Interviewer: What is the target, and where does the binder sit?

Designer: It is a bacterial uracil-DNA glycosylase, a repair enzyme that removes uracil from DNA. The site comprises a strand and the helices and loops around it. A 75-residue minibinder is modelled with its own strand paired to the target's and three helices alongside.

Interviewer: The target sequence is: MEQSWKSLLKDELEKLYFKELTDFVRKEYQTTTVYPPPKFIFNALDSLSVDKVKVVILGQDPYHGPGQAHGLSFSVPEGIAIPPSLQNIYKEIETDLGNPRHASGNLERWVKQGVLLLNATLTVRANQAGSHQNKGWETFTSAIIHHLAEKKDHLVFILWGNYAQRKGSFIDEKN

The starting binder, our first incumbent, is: MSDSLDDIEDVLAELKKSRKDPKLRKKIRKAALEHIEATDSEKGSKKIKKLIRVHKKYWKKYPEARNLVIDPDSD

Predicted complex (target, then binder):
Amino acid sequence: MEQSWKSLLKDELEKLYFKELTDFVRKEYQTTTVYPPPKFIFNALDSLSVDKVKVVILGQDPYHGPGQAHGLSFSVPEGIAIPPSLQNIYKEIETDLGNPRHASGNLERWVKQGVLLLNATLTVRANQAGSHQNKGWETFTSAIIHHLAEKKDHLVFILWGNYAQRKGSFIDEKN
Amino acid sequence: MSDSLDDIEDVLAELKKSRKDPKLRKKIRKAALEHIEATDSEKGSKKIKKLIRVHKKYWKKYPEARNLVIDPDSD
């Protein structure tokens, strides 16, 4: 984990829930197939220092298909098919800006512009969406958002899809 | 206060307190998208300056909005 994030999150990383989370995740990597590969779990933090963050884009959990997740929310590695969620984001950007859609789903170009591409959960079991929810990742990523918002000004948090849609779909089922 | 997702929603709710002035929020959204889609460092620097200027106008009107949340589906 990059040094500015270690400094920002120093007390958080020492908490009991985080030890329990890391024990759970380690066991999952040992006994099942988990995405992203372990070296990419903190890729969003490793790729962009605290002082360079200008925009935060929040997703829920990593893509759960092989070769998709590489530790940046909504992003896929070069050469991987653009997932439906990112296709929808590109359509919204095309509508707003009039620019042609990018052919690649690799969002490292946004990281270079100061975009923190963060998921609420940083790991997922293969083909099992949501499988690592409520294990402590959300507490950790909430601490990231909280400390960023305390330390910095002029941040913009963009919430695509999942947060609004989760609440809307649950409410609408009764009506 | 027991669900980990509720912790994230609590932090985001604090950031969402100011949802007023939809025209200015739309300008901030567009400026943010122009910034992230900048093709080089010179264009990126110009777009971040525009984003900060538009956000400063919003922050002056709504002192709670040092940082803000944009939901593209509702903004």

What are the comparisons based on?

Designer: Every structure and outcome here comes from computation, with nothing measured in an assay.

Interviewer: Binder strand residue D71 only grazes target L159 and A164. Rate D71->E as positive, negative or null for predicted affinity.

Designer: Negative, most likely. E71 rests against L159, but binder P72 loses target I158. The longer side chain may disturb its neighbour, so the incumbent stays.

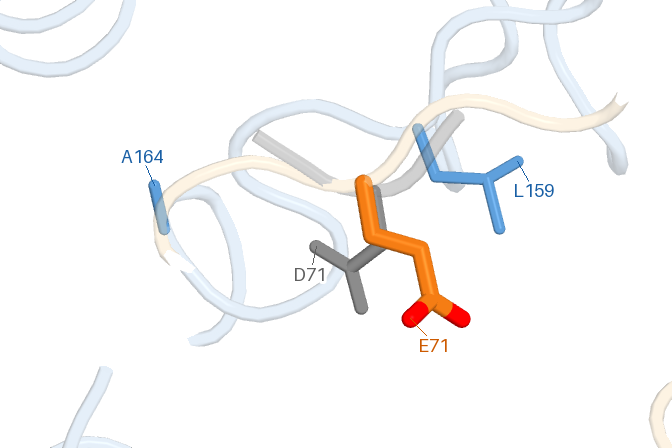
D71->E beside target L159 and A164, with the old side chain gray, the new one orange and target residues blue. Only one of the repeated predictions is pictured each time, with dashes for its possible hydrogen bonds; the text counts only contacts that most of the models share.

Interviewer: Binder E37, in helix 2, lies against target I93, L97 and W110, hydrogen-bonds to H102 and W110, and forms a salt bridge with R109. Binder A38 brushes target Q113. E37->N + A38->L: keep or toss?

Designer: Toss; predicted binding worsens sharply, and no reliable pose emerges. Asparagine is shorter and neutral, so it probably cannot sustain that network, though the bulkier leucine could also contribute.

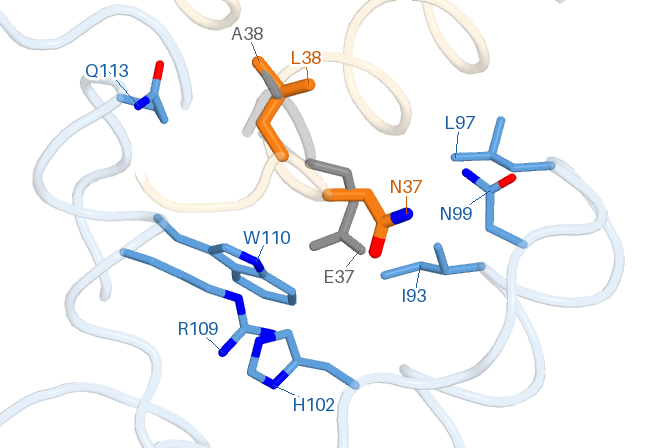
E37->N + A38->L near target H102, R109, W110 and Q113.

Interviewer: Binder E34 touches target L97. Binder loop residue R66 hydrogen-bonds to the target backbone at A149, E150, K152 and H154, and pairs with D153's charge. Will the target be bound less tightly after E34->Q + R66->A?

Designer: Yes, far less tightly in the prediction, with the binder's placement uncertain. Losing arginine's charge and hydrogen-bond donors seems the likelier cause, but the replacements aren't separated.

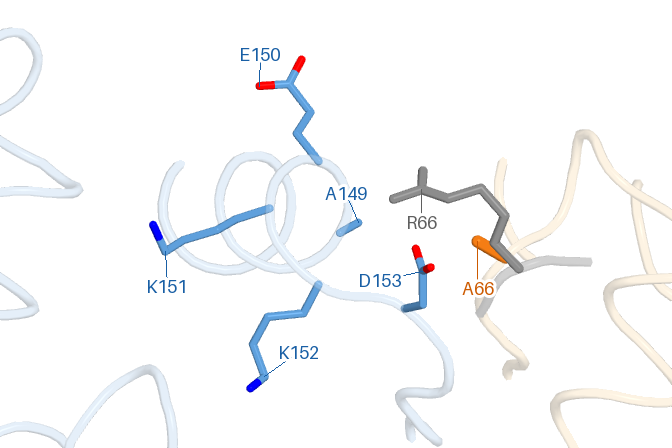
R66->A beside target A149 through D153.

Interviewer: Binder I70 contacts target V156 and pairs its backbone with F157 and L159. With E37's network also involved, how does binding shift, if at all, with E37->I + I70->A?

Designer: It is predicted to shift steeply downward, leaving no dependable pose. Isoleucine cannot make glutamate's side-chain hydrogen bonds, and alanine offers less surface and favors strands less. Either could matter.

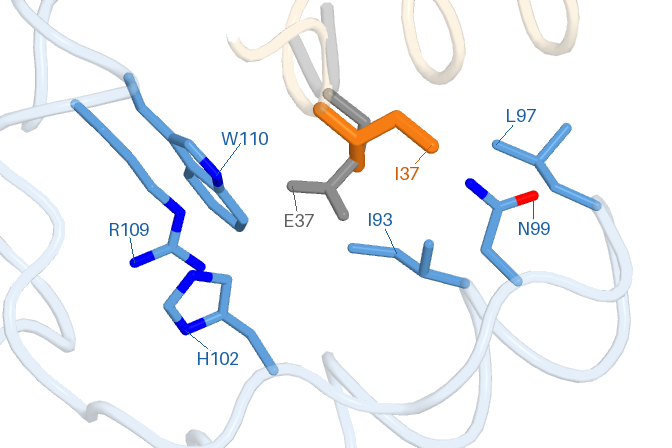
E37->I among target I93, L97, H102, R109 and W110.

Interviewer: Binder H55, in helix 3, both leans on and hydrogen-bonds to target H154. Is binding diminished in the H55->F variant?

Designer: Yes, the model has it greatly diminished. F55 meets target V156 instead, and binder I52 also loses H154. Phenylalanine supplies a ring without polar atoms, which suggests the hydrogen bond helps seat this helix.

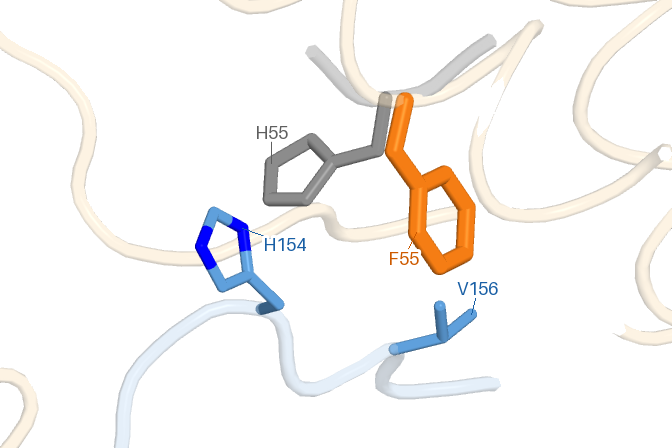
H55->F with target H154 and V156.

Interviewer: Binder V69 rests on target L159, and E37 has its network around R109 and W110. How would you rate E37->A + V69->L?

Designer: Negative for predicted affinity, though a pose survives. A37 just skims I93 and L97, its polar bonds gone, and L69 moves to target F157. Every variant lacking E37 falls behind, which points to the glutamate, although each carries a second replacement.

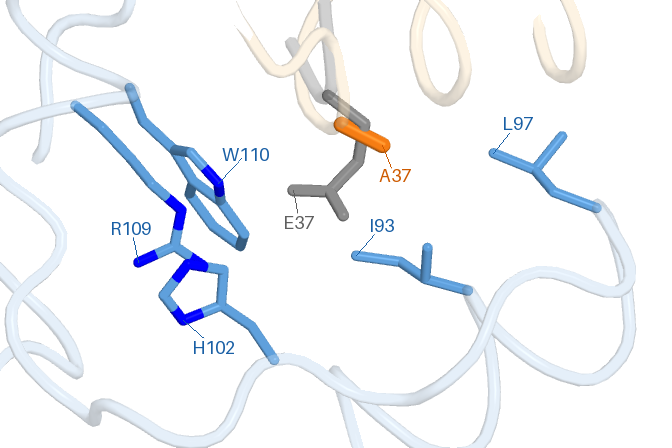
E37->A facing target I93, L97, H102, R109 and W110.

Interviewer: In helix 2, binder R29 forms a salt bridge with target D96, and L33 nestles against D96, L97 and W160. R29->E + L33->M: keep or toss?

Designer: Toss; computed binding is much worse, and the complex has no trustworthy arrangement. Glutamate would put a negative charge near D96, plausibly causing repulsion. Methionine's share is unknown.

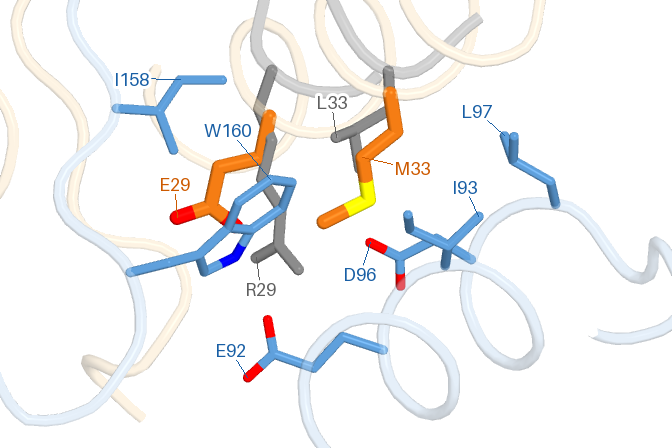
R29->E + L33->M near target E92, D96, L97 and W160.

Interviewer: Binder H35 touches target Q113 and hydrogen-bonds to its backbone. Will the target be bound less tightly after H35->F?

Designer: No, much more tightly, by prediction, and this becomes the incumbent. F35 still contacts Q113, with a backbone hydrogen bond, and adds K54 and V55. A nonpolar ring probably suits the valine and the lysine's hydrocarbon stem better.

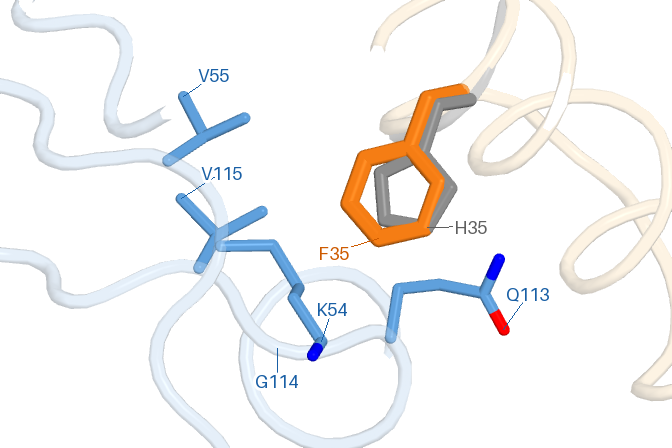
H35->F against target K54, V55 and Q113.

Interviewer: Binder K30 lies on target L97, while R66 grips the stretch from A149 to H154. How does binding shift with K30->I + R66->F?

Designer: Far downward in the model, and the binder moves. I30 contacts target D96, F66 scarcely reaches F157, and binder V11 loses I145 and H146. As with alanine, the missing arginine bonds are a plausible cause, but again not an isolated one.

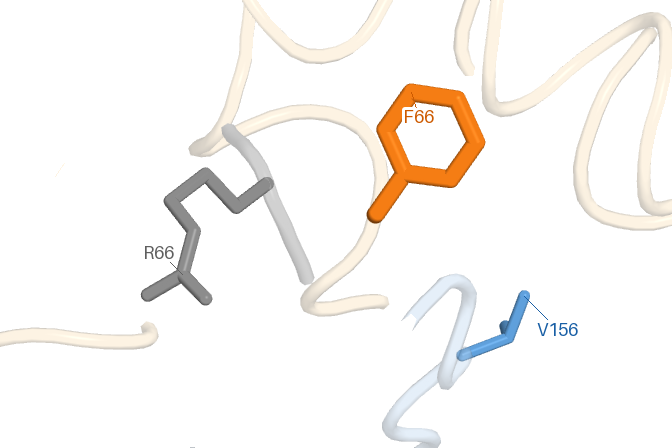
R66->F near target V156, with the old binder overlaid on the new pose.

Interviewer: Binder V11, in helix 1, sits against target I145 and H146. Is binding diminished with V11->T?

Designer: No, predicted binding is about the same, so the incumbent stands. T11 keeps those contacts and hydrogen-bonds to target S142. That bond may merely repay the cost of taking a hydroxyl out of water.

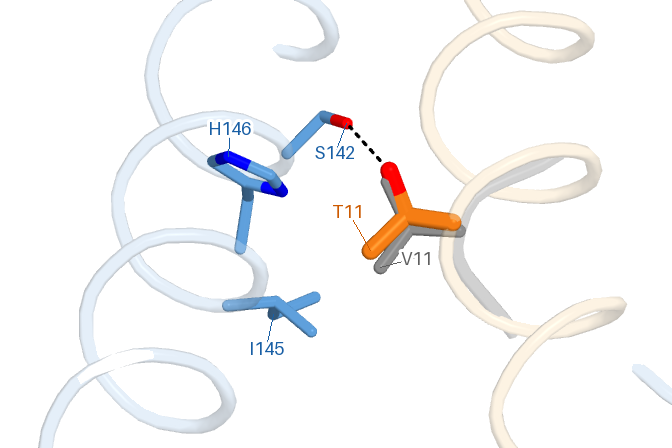
V11->T beside target S142, I145 and H146.

Interviewer: Binder D10 has no lasting target contact, and F35 covers target K54, V55 and Q113. Rate D10->E + F35->L.

Designer: Null, most likely, for predicted affinity, and neither is adopted. E10 stays unengaged, L35 retains only K54, and binder A38 picks up Q113. Position 35 may need nonpolar bulk more than a ring specifically.

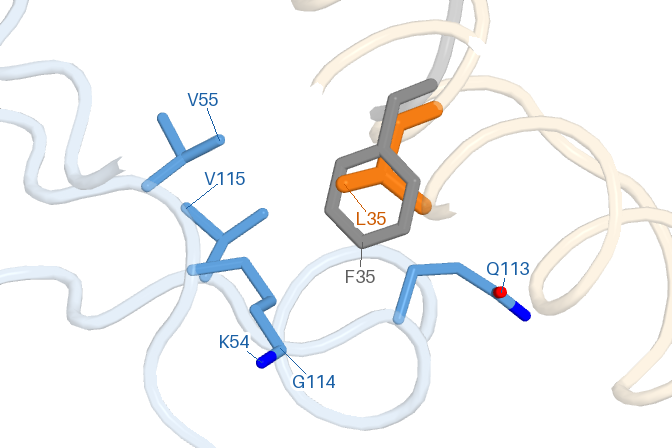
F35->L near target K54, V55 and Q113.

Interviewer: Binder L68 pairs its backbone with target L155 and F157. L68->R: keep or toss?

Designer: Toss; predicted binding drops heavily, with no convincing pose. Arginine could make the same backbone bonds, so those contacts don't explain it. Perhaps a long, charged side chain upsets the packing around the strand.

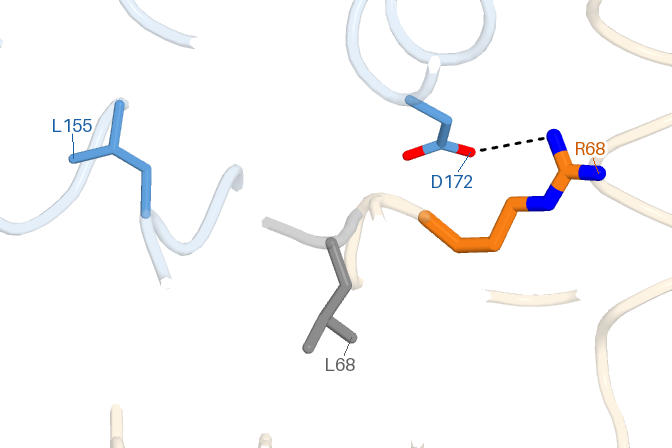
L68->R with target L155 and D172.

Interviewer: Binder I48, in helix 3, touches target K54, and P72, just past the strand, touches I158 and W160. Will the target be bound less tightly after I48->Y + P72->M?

Designer: No, more tightly in the prediction, and both join the incumbent. Y48 keeps K54. M72 keeps its partners and adds L159, including a backbone hydrogen bond. Unlike proline, methionine has a backbone NH, so it may extend the strand pairing, though tyrosine could share the credit.

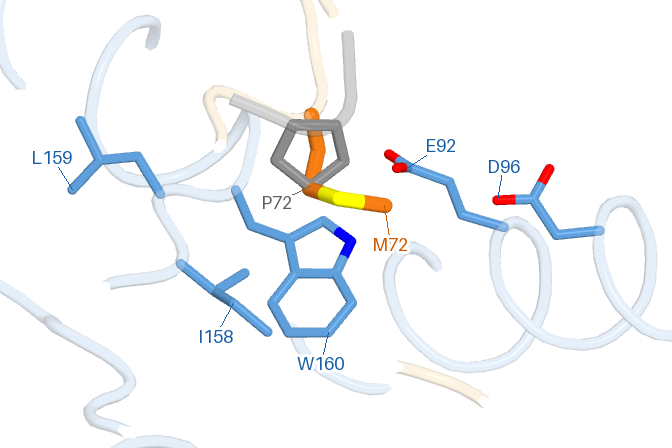
P72->M beside target I158, L159 and W160.

Interviewer: Binder E9, in helix 1, now lies against target Y163 and K167. How does binding shift with E9->P?

Designer: Downward, as computed, so E9 stays. P9 holds no steady contact, and binder S4, L5 and I8 lose target N134, Q133 and A120, respectively. Proline probably distorts the helix.

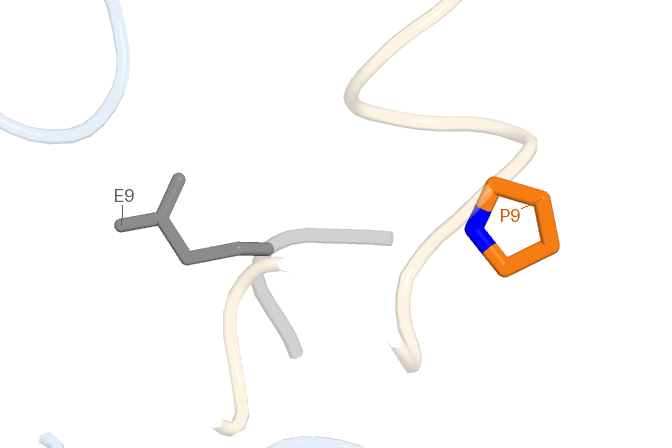
E9->P, with the old binder overlaid on the new pose and no target residue near enough to draw.

Interviewer: Binder L5 contacts target Q133 and E138, and R29 bridges to D96. Is binding diminished with L5->Y + R29->K?

Designer: No, it is predicted to be roughly level, and the incumbent remains. K29 preserves the salt bridge, consistent with positive charge being what counts there. Y5 disengages and nearby contacts loosen; why that costs so little is unclear.

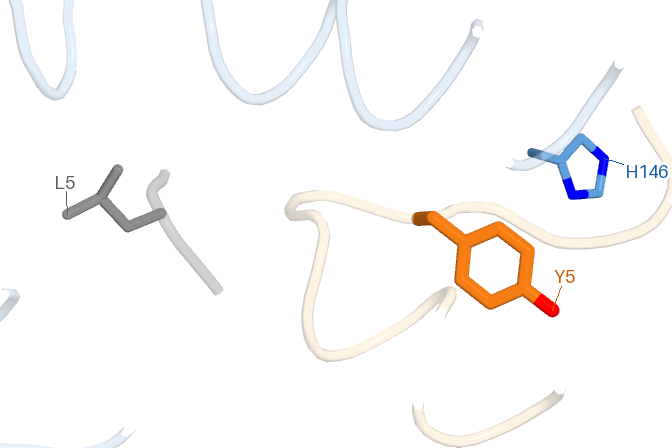
L5->Y near target H146, with the old binder overlaid on the new pose.

Interviewer: Binder D7 only just reaches target T139 and S142. Rate D7->S.

Designer: Negative, most likely, for predicted affinity. S7 settles against S142, but the pose moves, and binder S4, L5 and I8 lose N134, Q133 and A120. Aspartate may stabilize the start of helix 1; its own contacts don't explain the drop.

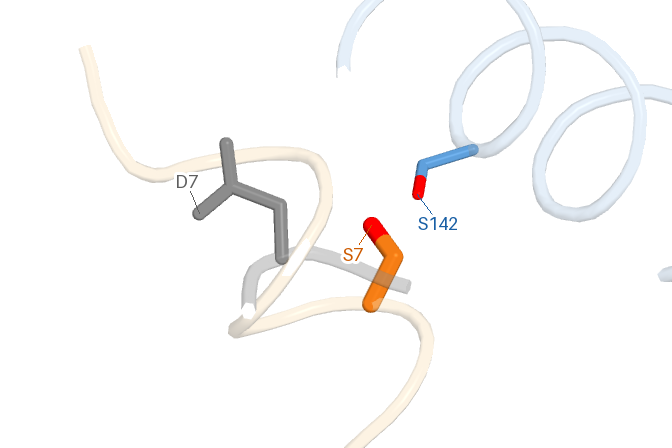
D7->S beside target S142, with the old binder overlaid on the new pose.

Interviewer: Which design comes out best?

Designer: The one carrying H35->F + I48->Y + P72->M. Its predicted binding is far better than the start's, with a confidently modelled interface.

Its sequence is: MSDSLDDIEDVLAELKKSRKDPKLRKKIRKAALEFIEATDSEKGSKKYKKLIRVHKKYWKKYPEARNLVIDMDSD

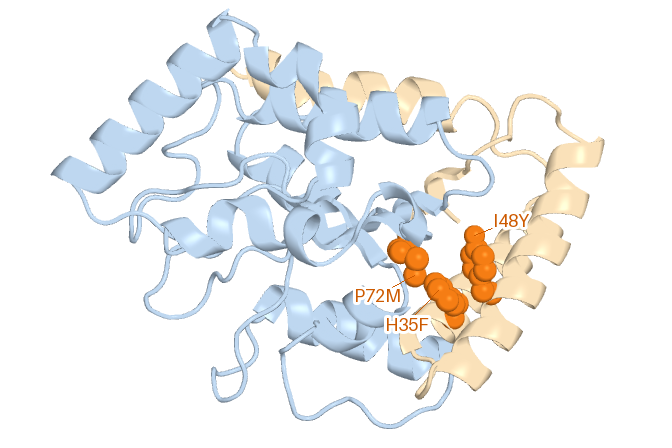
The final complex, with the target pale blue, the binder pale orange and side chains differing from the start as orange spheres.

Interviewer: What does this target want from a binder?

Designer: The predictions favor a strand at binder positions 68 to 70 paired along target L155 to L159, with leucine at 68 and possibly a backbone donor at 72. They favor nonpolar bulk at 35, near target K54, and histidine at 55 for target H154. Paired replacements suggest, less directly, glutamate at 37 for target H102, R109 and W110, arginine at 66 for the A149 to D153 stretch, and a positive charge at 29 for D96.

Binder I8, L12, L15 and I36 also supply nonpolar contacts, though no variant tests them. Positions 5, 10 and 11 look tolerant. The predictions discourage proline at 9, serine at 7, arginine at 68, glutamate at 71, and trading the polar anchors for nonpolar side chains.